The site on this target, an Rrf2 family transcriptional regulator from a Phycisphaerae bacterium, mixes nonpolar patches with charged side chains and exposed backbone across helices and loops. A nanobody must cover the greasy parts without stranding polar groups away from water. All structures and binding effects here are computed, not measured.

Target: MEIIRRHSDYGIRALAYLATSGKAMAPCGEIARACGISKGFAYKILQRLASAGLVTSRSGRVGGFRLCKSLDAITLYDVVSLMQGPVEVSKCVVDPRACKRGQVCGLSPKWRKLQDNIVGFLKSTSLQSLLSPPKSVAGRTSRSNRKKTSRQGKRR

Starting nanobody: QVQLVESGGGLVQPGGSLRLSCAASGFTFPPHYVNWYRQVPGQGLEWVTSISSDGSTSYADSVKGRFTVSRDNPKSTVSLQMNSLKPEDTGVYYCMAVSFGEGLSTHWGQGTQVTVSS

Folding the sequences together gives this model.
């Protein structure tokens, strides 16, 4: 079972496409072709993104979709929760009655911690970070560069 | 090994020209959109131009009419012709390839320095 489902994956890709295509407005068919999916499936994704205010749509001959927000302002969690609802690692965490040991088991607190860590990662990860250069590409942002900066900051 | 490598940077006087190249290896280039960004000293990364997989282009207002992007899919390269260069064009230029069909695939080059100075 995949934690990140198909609708979430293509929701993220559609937003990434709109952010990088250089066009103010992109038709659904163009987005579908770029993502390698059917026009019908792309339309369902884009309408759900629009309902959440992540894109705007315009009908008509020159219509299409465009971003409402910078990718810096959209997290992985925003798209994942919109497309598939809450992230669930175990039924025992989200529904205590689903646990075959009744109310409490020794694994449930550990699965809850794992779920919280996954959700925390998704909430802290902007879509812009998927497109930003690695720190080493932007010059002085490698791990060794960070160590160097830290040592300089300690000279008092 | 998957790589993008920029080349063609250098020192040029105001009003001069440079031609940057971005060469891809280790991955299929034709489905990718290719973007050029620049890192201006003291500022963040600035988008410069894009060329789509089908060859459609777009440009930032600051470079329209002066810069031309083109692609050569058989050679897995993208070129950026920069004319009428200004001191404000100084920076590290990065190419970035992104595709959306077989996953969100992104690749960044190491950058090439462009310096426009008297």

Numbering is sequential along each chain, rather than by an antibody scheme. At the outset, the binder's CDR3 lies against the target's Arg13, Ala16, Tyr17, Ala34, Cys35 and Leu130. Binder Tyr33 hydrogen-bonds to target Tyr17, while framework Leu45, Tyr94 and Trp108 meet the target between Leu131 and Val137. All mutations are in the binder, and the starting sequence is the first working design.

## Mutant 1

Assessed glycine 103 to leucine; the binder is predicted to underperform the working design. This CDR3 position only grazes target Arg13 with either residue. The pose shifts and binder Ser58 leaves target Gly22, suggesting that the added bulk disturbs the fit without earning a contact.

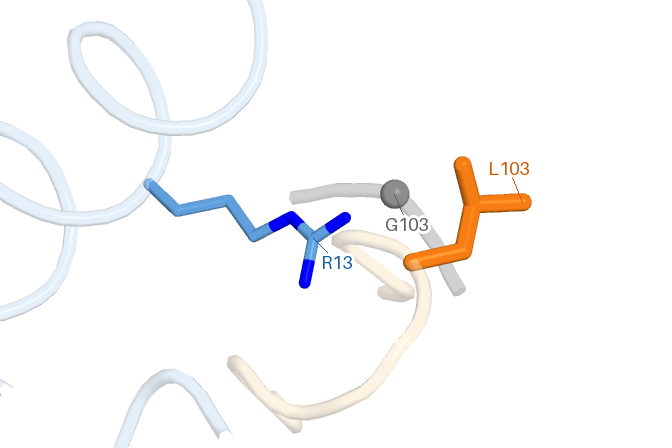
Glycine 103 to leucine beside target Arg13, with the old side chain gray, the new one orange and target residues blue. Only one of the repeated predictions is pictured each time, with dashes for its possible hydrogen bonds; the discussion ignores those that don't recur across predictions.

## Mutant 2

Here phenylalanine 100 to leucine sharply lowers predicted binding. In CDR3, Phe100 rests against target Ala16, Tyr17, Ala34 and Cys35, and its backbone hydrogen-bonds to Arg13. The mutant has no reliable placement. Leucine keeps the hydrophobicity but probably cannot replace the ring's broad face.

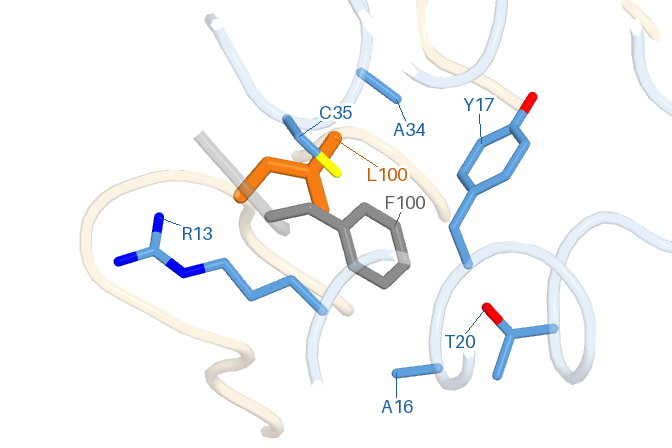
Phenylalanine 100 to leucine, overlaid on the earlier pose, with target Ala16, Tyr17, Ala34 and Cys35.

## Mutant 3

Following serine 50 to asparagine, valine 98 to isoleucine and threonine 106 to leucine, computed affinity decreases steeply against the working design. The original residues have only glancing target contacts: Ser50 in CDR2 with Thr20 and Ser21, Val98 with Thr20 and Leu131, and Thr106 with Leu130 and Leu131. No dependable pose emerges. Every replacement is larger, so crowding is plausible, but the cause is not isolated.

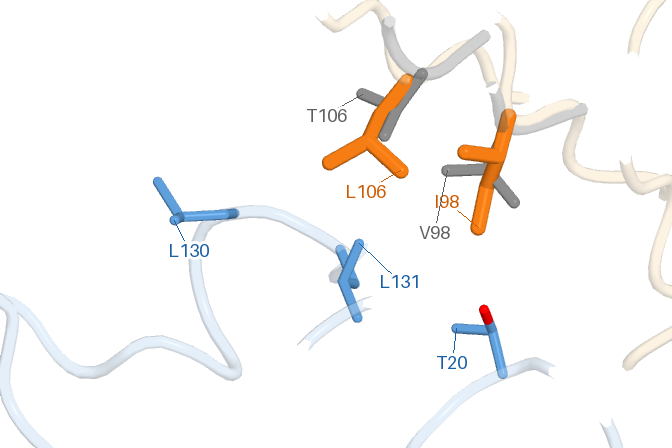
Threonine 106 to leucine and valine 98 to isoleucine, overlaid on the earlier pose, near target Thr20, Leu130 and Leu131.

## Mutant 4

The effect of phenylalanine 100 to valine on predicted binding is strongly negative. The complex becomes too uncertain to read contacts from. Valine is shorter than leucine and presumably cannot span the space from target Tyr17 to Cys35.

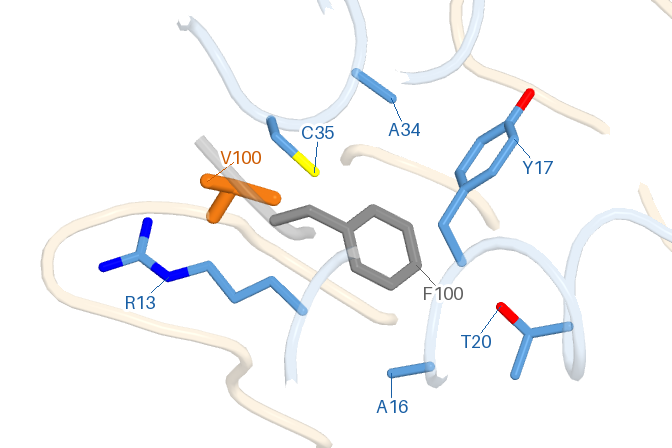
Phenylalanine 100 to valine, overlaid on the earlier pose, with target Ala16, Tyr17, Ala34 and Cys35.

## Mutant 5

Per the model, binding after phenylalanine 100 to proline moves far downward, with no credible pose. Proline removes the aromatic surface and restricts a backbone that had bonded to target Arg13. The aliphatic mutants suggest that losing the ring is explanation enough.

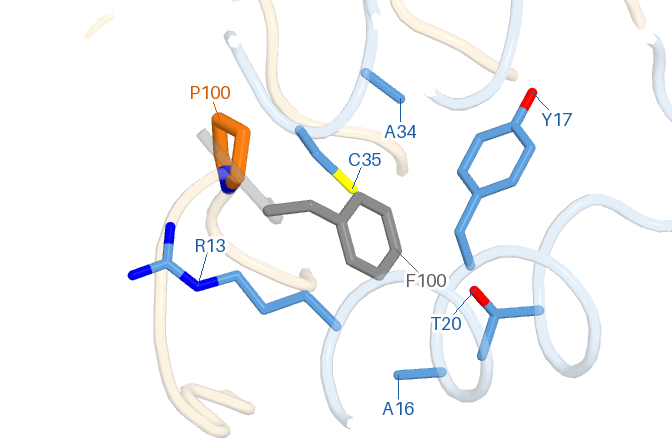
Phenylalanine 100 to proline, overlaid on the earlier pose, with target Arg13, Tyr17 and Cys35.

## Mutant 6

Assessed glycine 103 to serine; the binder is expected to perform like the working design. Serine brushes target Arg13 much as glycine does. The position apparently accommodates a small polar side chain more easily than leucine. Gly103 stays.

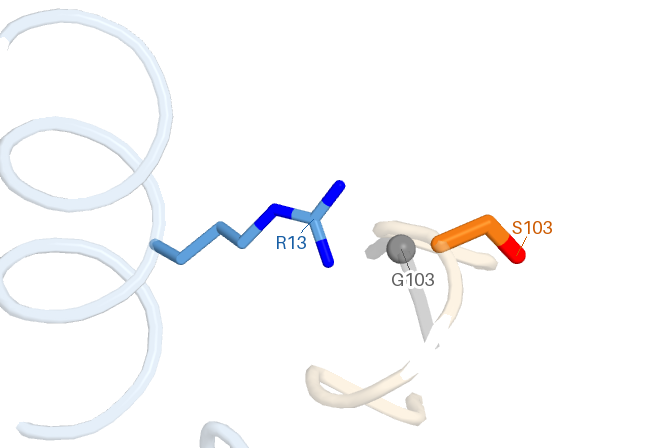
Glycine 103 to serine beside target Arg13.

## Mutant 7

Here serine 58 to proline greatly lowers modelled binding. Ser58 in CDR2 sits against Gly22 in a target loop, whereas the mutant cannot be placed with confidence. Proline lacks a backbone NH and may distort the binder's strand at this point.

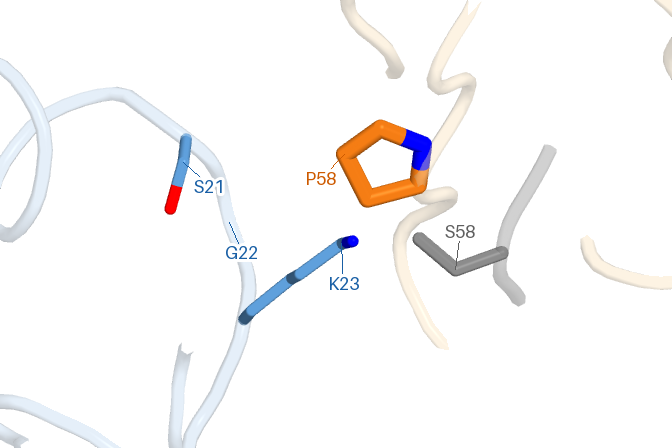
Serine 58 to proline near target Ser21, Gly22 and Lys23.

## Mutant 8

Following glycine 101 to tyrosine, predicted affinity is maintained. The backbone of Gly101 in CDR3 hydrogen-bonds to target Arg13 and to the backbone of Ala34. Tyrosine keeps the Arg13 bond, gives up the other and leans on target Gly36. The pose shifts, and binder Tyr33 reaches target Ala34. Gains and losses seem to cancel, and Gly101 stays.

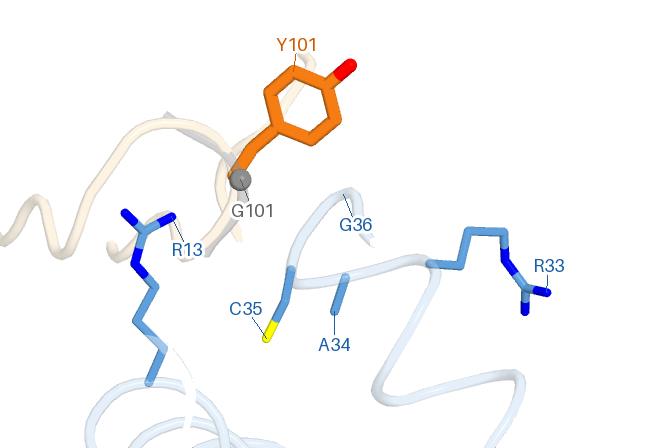
Glycine 101 to tyrosine with target Arg13, Ala34 and Gly36.

## Mutant 9

The effect of valine 98 to glutamine, phenylalanine 100 to tyrosine and glycine 101 to tyrosine on computed binding is heavily negative. No trustworthy pose remains to show the fate of the CDR3 contacts with target Arg13, Tyr17 and Ala34. Tyr101 is tolerated alone, which points to one of the other mutations or to the combination.

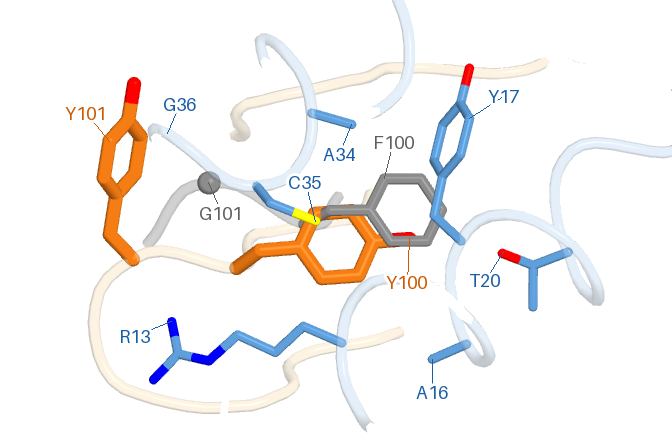
Phenylalanine 100 to tyrosine and glycine 101 to tyrosine with target Arg13, Tyr17, Thr20, Ala34 and Gly36.

## Mutant 10

Per the model, binding after phenylalanine 100 to tyrosine moves upward. Tyrosine preserves the phenylalanine's contacts and adds a hydrogen bond to target Thr20, so its hydroxyl appears to find a partner without disturbing the ring. Binder Asn35 and Ser58 also gain hydrogen bonds to the target backbone, at Thr20 and Gly22 respectively. This becomes the working design, and suspicion for mutant 9 turns to Gln98 or the combination.

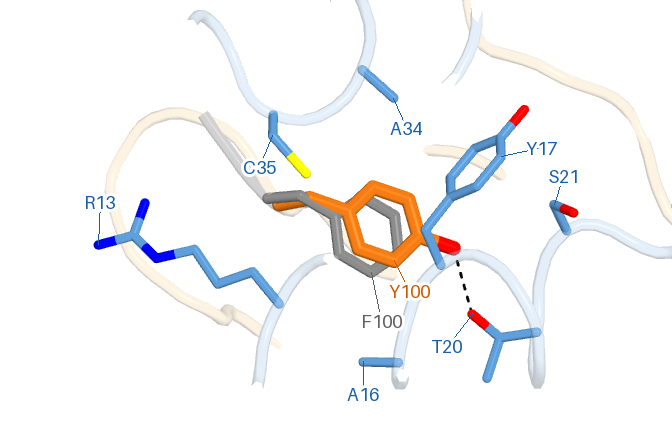
Phenylalanine 100 to tyrosine with target Ala16, Tyr17, Thr20, Ala34 and Cys35.

## Mutant 11

Assessed serine 99 to threonine, tyrosine 100 to phenylalanine and threonine 106 to alanine; the binder is predicted to underperform the working design by a wide margin. Position 99 makes no lasting contact either way, and Ala106 settles on target Leu131. In a shifted pose, Phe100 loses target Ala16, Tyr17, Ala34 and the Thr20 bond, while binder Ser58 and Gly101 lose their bonds to target Gly22 and Arg13. New contacts, including a salt bridge from binder Asp54 to target Arg33, do not compensate. Losing the hydroxyl likely contributes, though the other mutations may too.

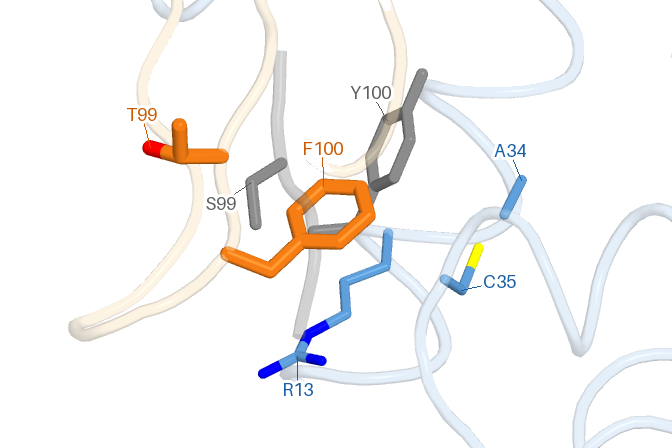
Tyrosine 100 to phenylalanine and serine 99 to threonine, with the old binder overlaid on the new pose, near target Arg13, Ala34 and Cys35.

## Mutant 12

Here threonine 106 to valine raises predicted binding. Threonine at this CDR3 position only skims target Leu130 and Leu131, whereas valine makes firm contact with Leu131. Replacing a hydroxyl with a methyl keeps the shape and probably suits the nonpolar patch better. Val106 joins Tyr100 in the working design.

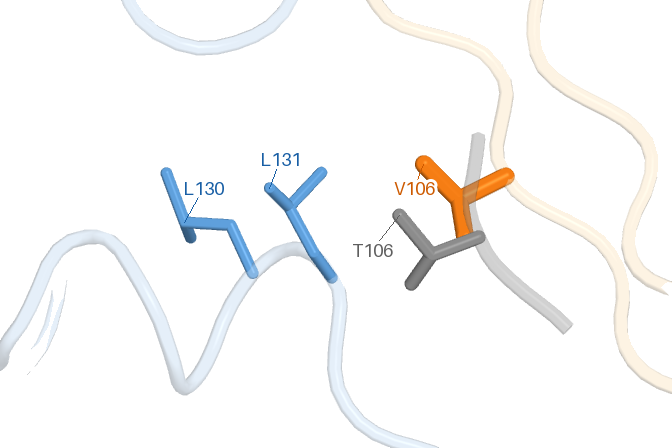
Threonine 106 to valine beside target Leu130 and Leu131.

## Mutant 13

Following glycine 101 to arginine, modelled affinity is maintained relative to the working design. Glycine's backbone bonds to target Arg13 and Ala34 give way to a hydrogen bond with the backbone of Arg33, and binder Gln39 loses contact with target Thr141. The exchange looks even, and the mutation is not kept.

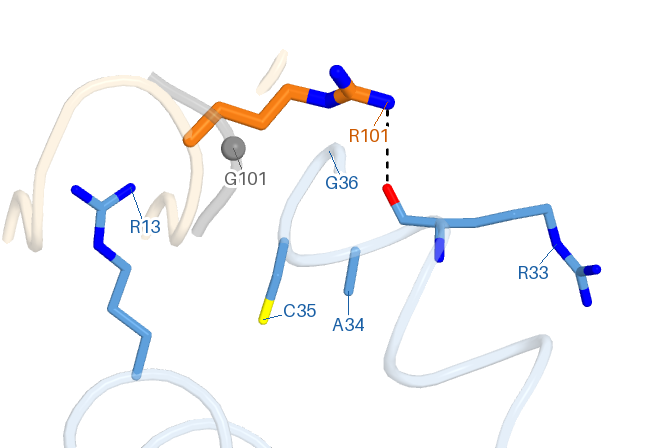
Glycine 101 to arginine with target Arg13, Arg33 and Ala34.

## Mutant 14

The effect of valine 98 to isoleucine on predicted binding is markedly negative. Isoleucine presses against target Thr20, which valine only grazes. Binder Gln39 again loses target Thr141, but mutant 13 tolerates that, so the contacts do not explain the drop. The extra carbon may crowd the region where binder Tyr100 and Asn35 bond to Thr20.

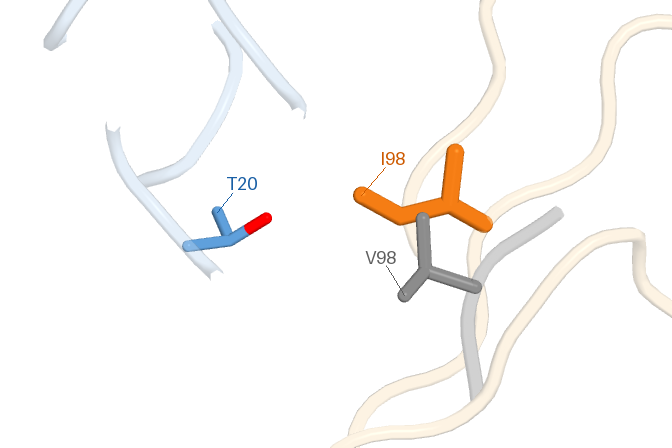
Valine 98 to isoleucine beside target Thr20.

## Mutant 15

Per the model, binding after glutamate 102 to aspartate moves neither up nor down. Both acids stay at the fringe of target Arg13, so shortening this CDR3 side chain seems to matter little. Glu102 stays.

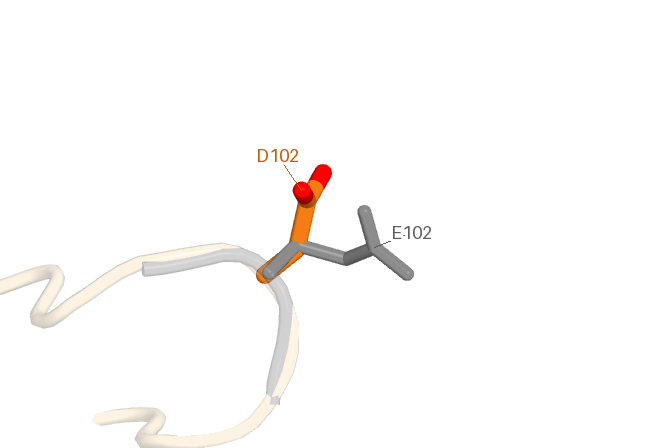
Glutamate 102 to aspartate, with no target residue close enough to draw.

## Mutant 16

Assessed serine 58 to valine, serine 99 to arginine and glycine 101 to arginine; the binder is predicted to outperform the working design. Val58 trades the backbone bond with target Gly22 for contact with Lys23, plausibly along its hydrocarbon stem. Arg99, like serine, has no persistent partner. Arg101 loses the bond to target Arg13, keeps the backbone bond to Ala34 and lies against Cys35 and Gly36. Binder Tyr33 gains target Ala34 and releases Ser21. Arg101 alone is neutral, so the gain cannot be assigned to any single mutation. All three are kept.

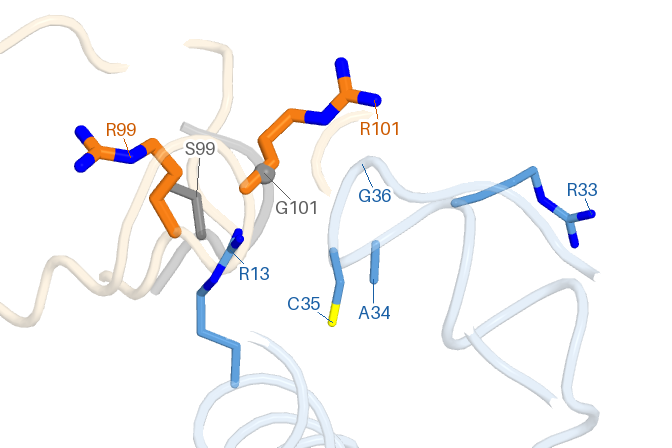
Glycine 101 to arginine and serine 99 to arginine near target Arg13, Ala34, Cys35 and Gly36.

## What the target asks of a binder

Mutant 16 is the best design overall, carrying Val58, Arg99, Tyr100, Arg101 and Val106. Its modelled interface is confident, and its predicted binding is far better than at the start.

Final nanobody: QVQLVESGGGLVQPGGSLRLSCAASGFTFPPHYVNWYRQVPGQGLEWVTSISSDGSTVYADSVKGRFTVSRDNPKSTVSLQMNSLKPEDTGVYYCMAVRYREGLSVHWGQGTQVTVSS

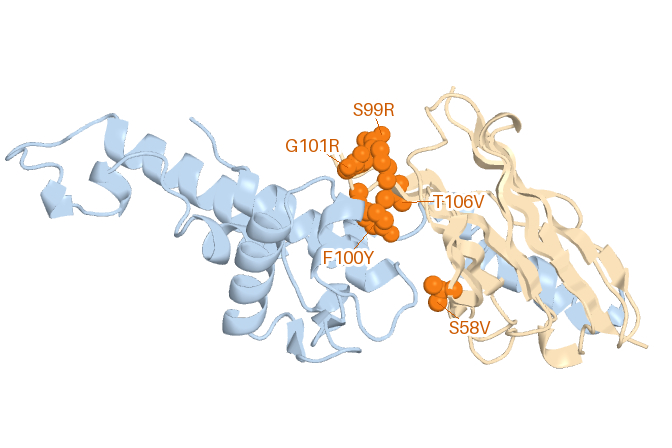
The final complex, with the target pale blue, the binder pale orange and side chains that differ from the start as orange spheres.

The predictions favor an aromatic ring at binder position 100, set among target Ala16, Tyr17, Ala34 and Cys35, preferably tyrosine to bond with Thr20. They also favor a compact nonpolar side chain, valine, at 106 against target Leu131. Binder Tyr33, Asn35, Trp47 and Leu104 support the interface, while Leu45, Tyr94 and Trp108 cover the target's Leu131 to Val137 stretch, although none of these is varied.

Binder position 101 accepts large side chains, 102 takes either acid, and 103 tolerates glycine or serine. Val58, Arg99 and Arg101 are favored as a set. The predictions argue against leucine, valine or proline at 100, proline at 58, leucine at 103, and enlarging Val98, since every mutant that does so fares far worse.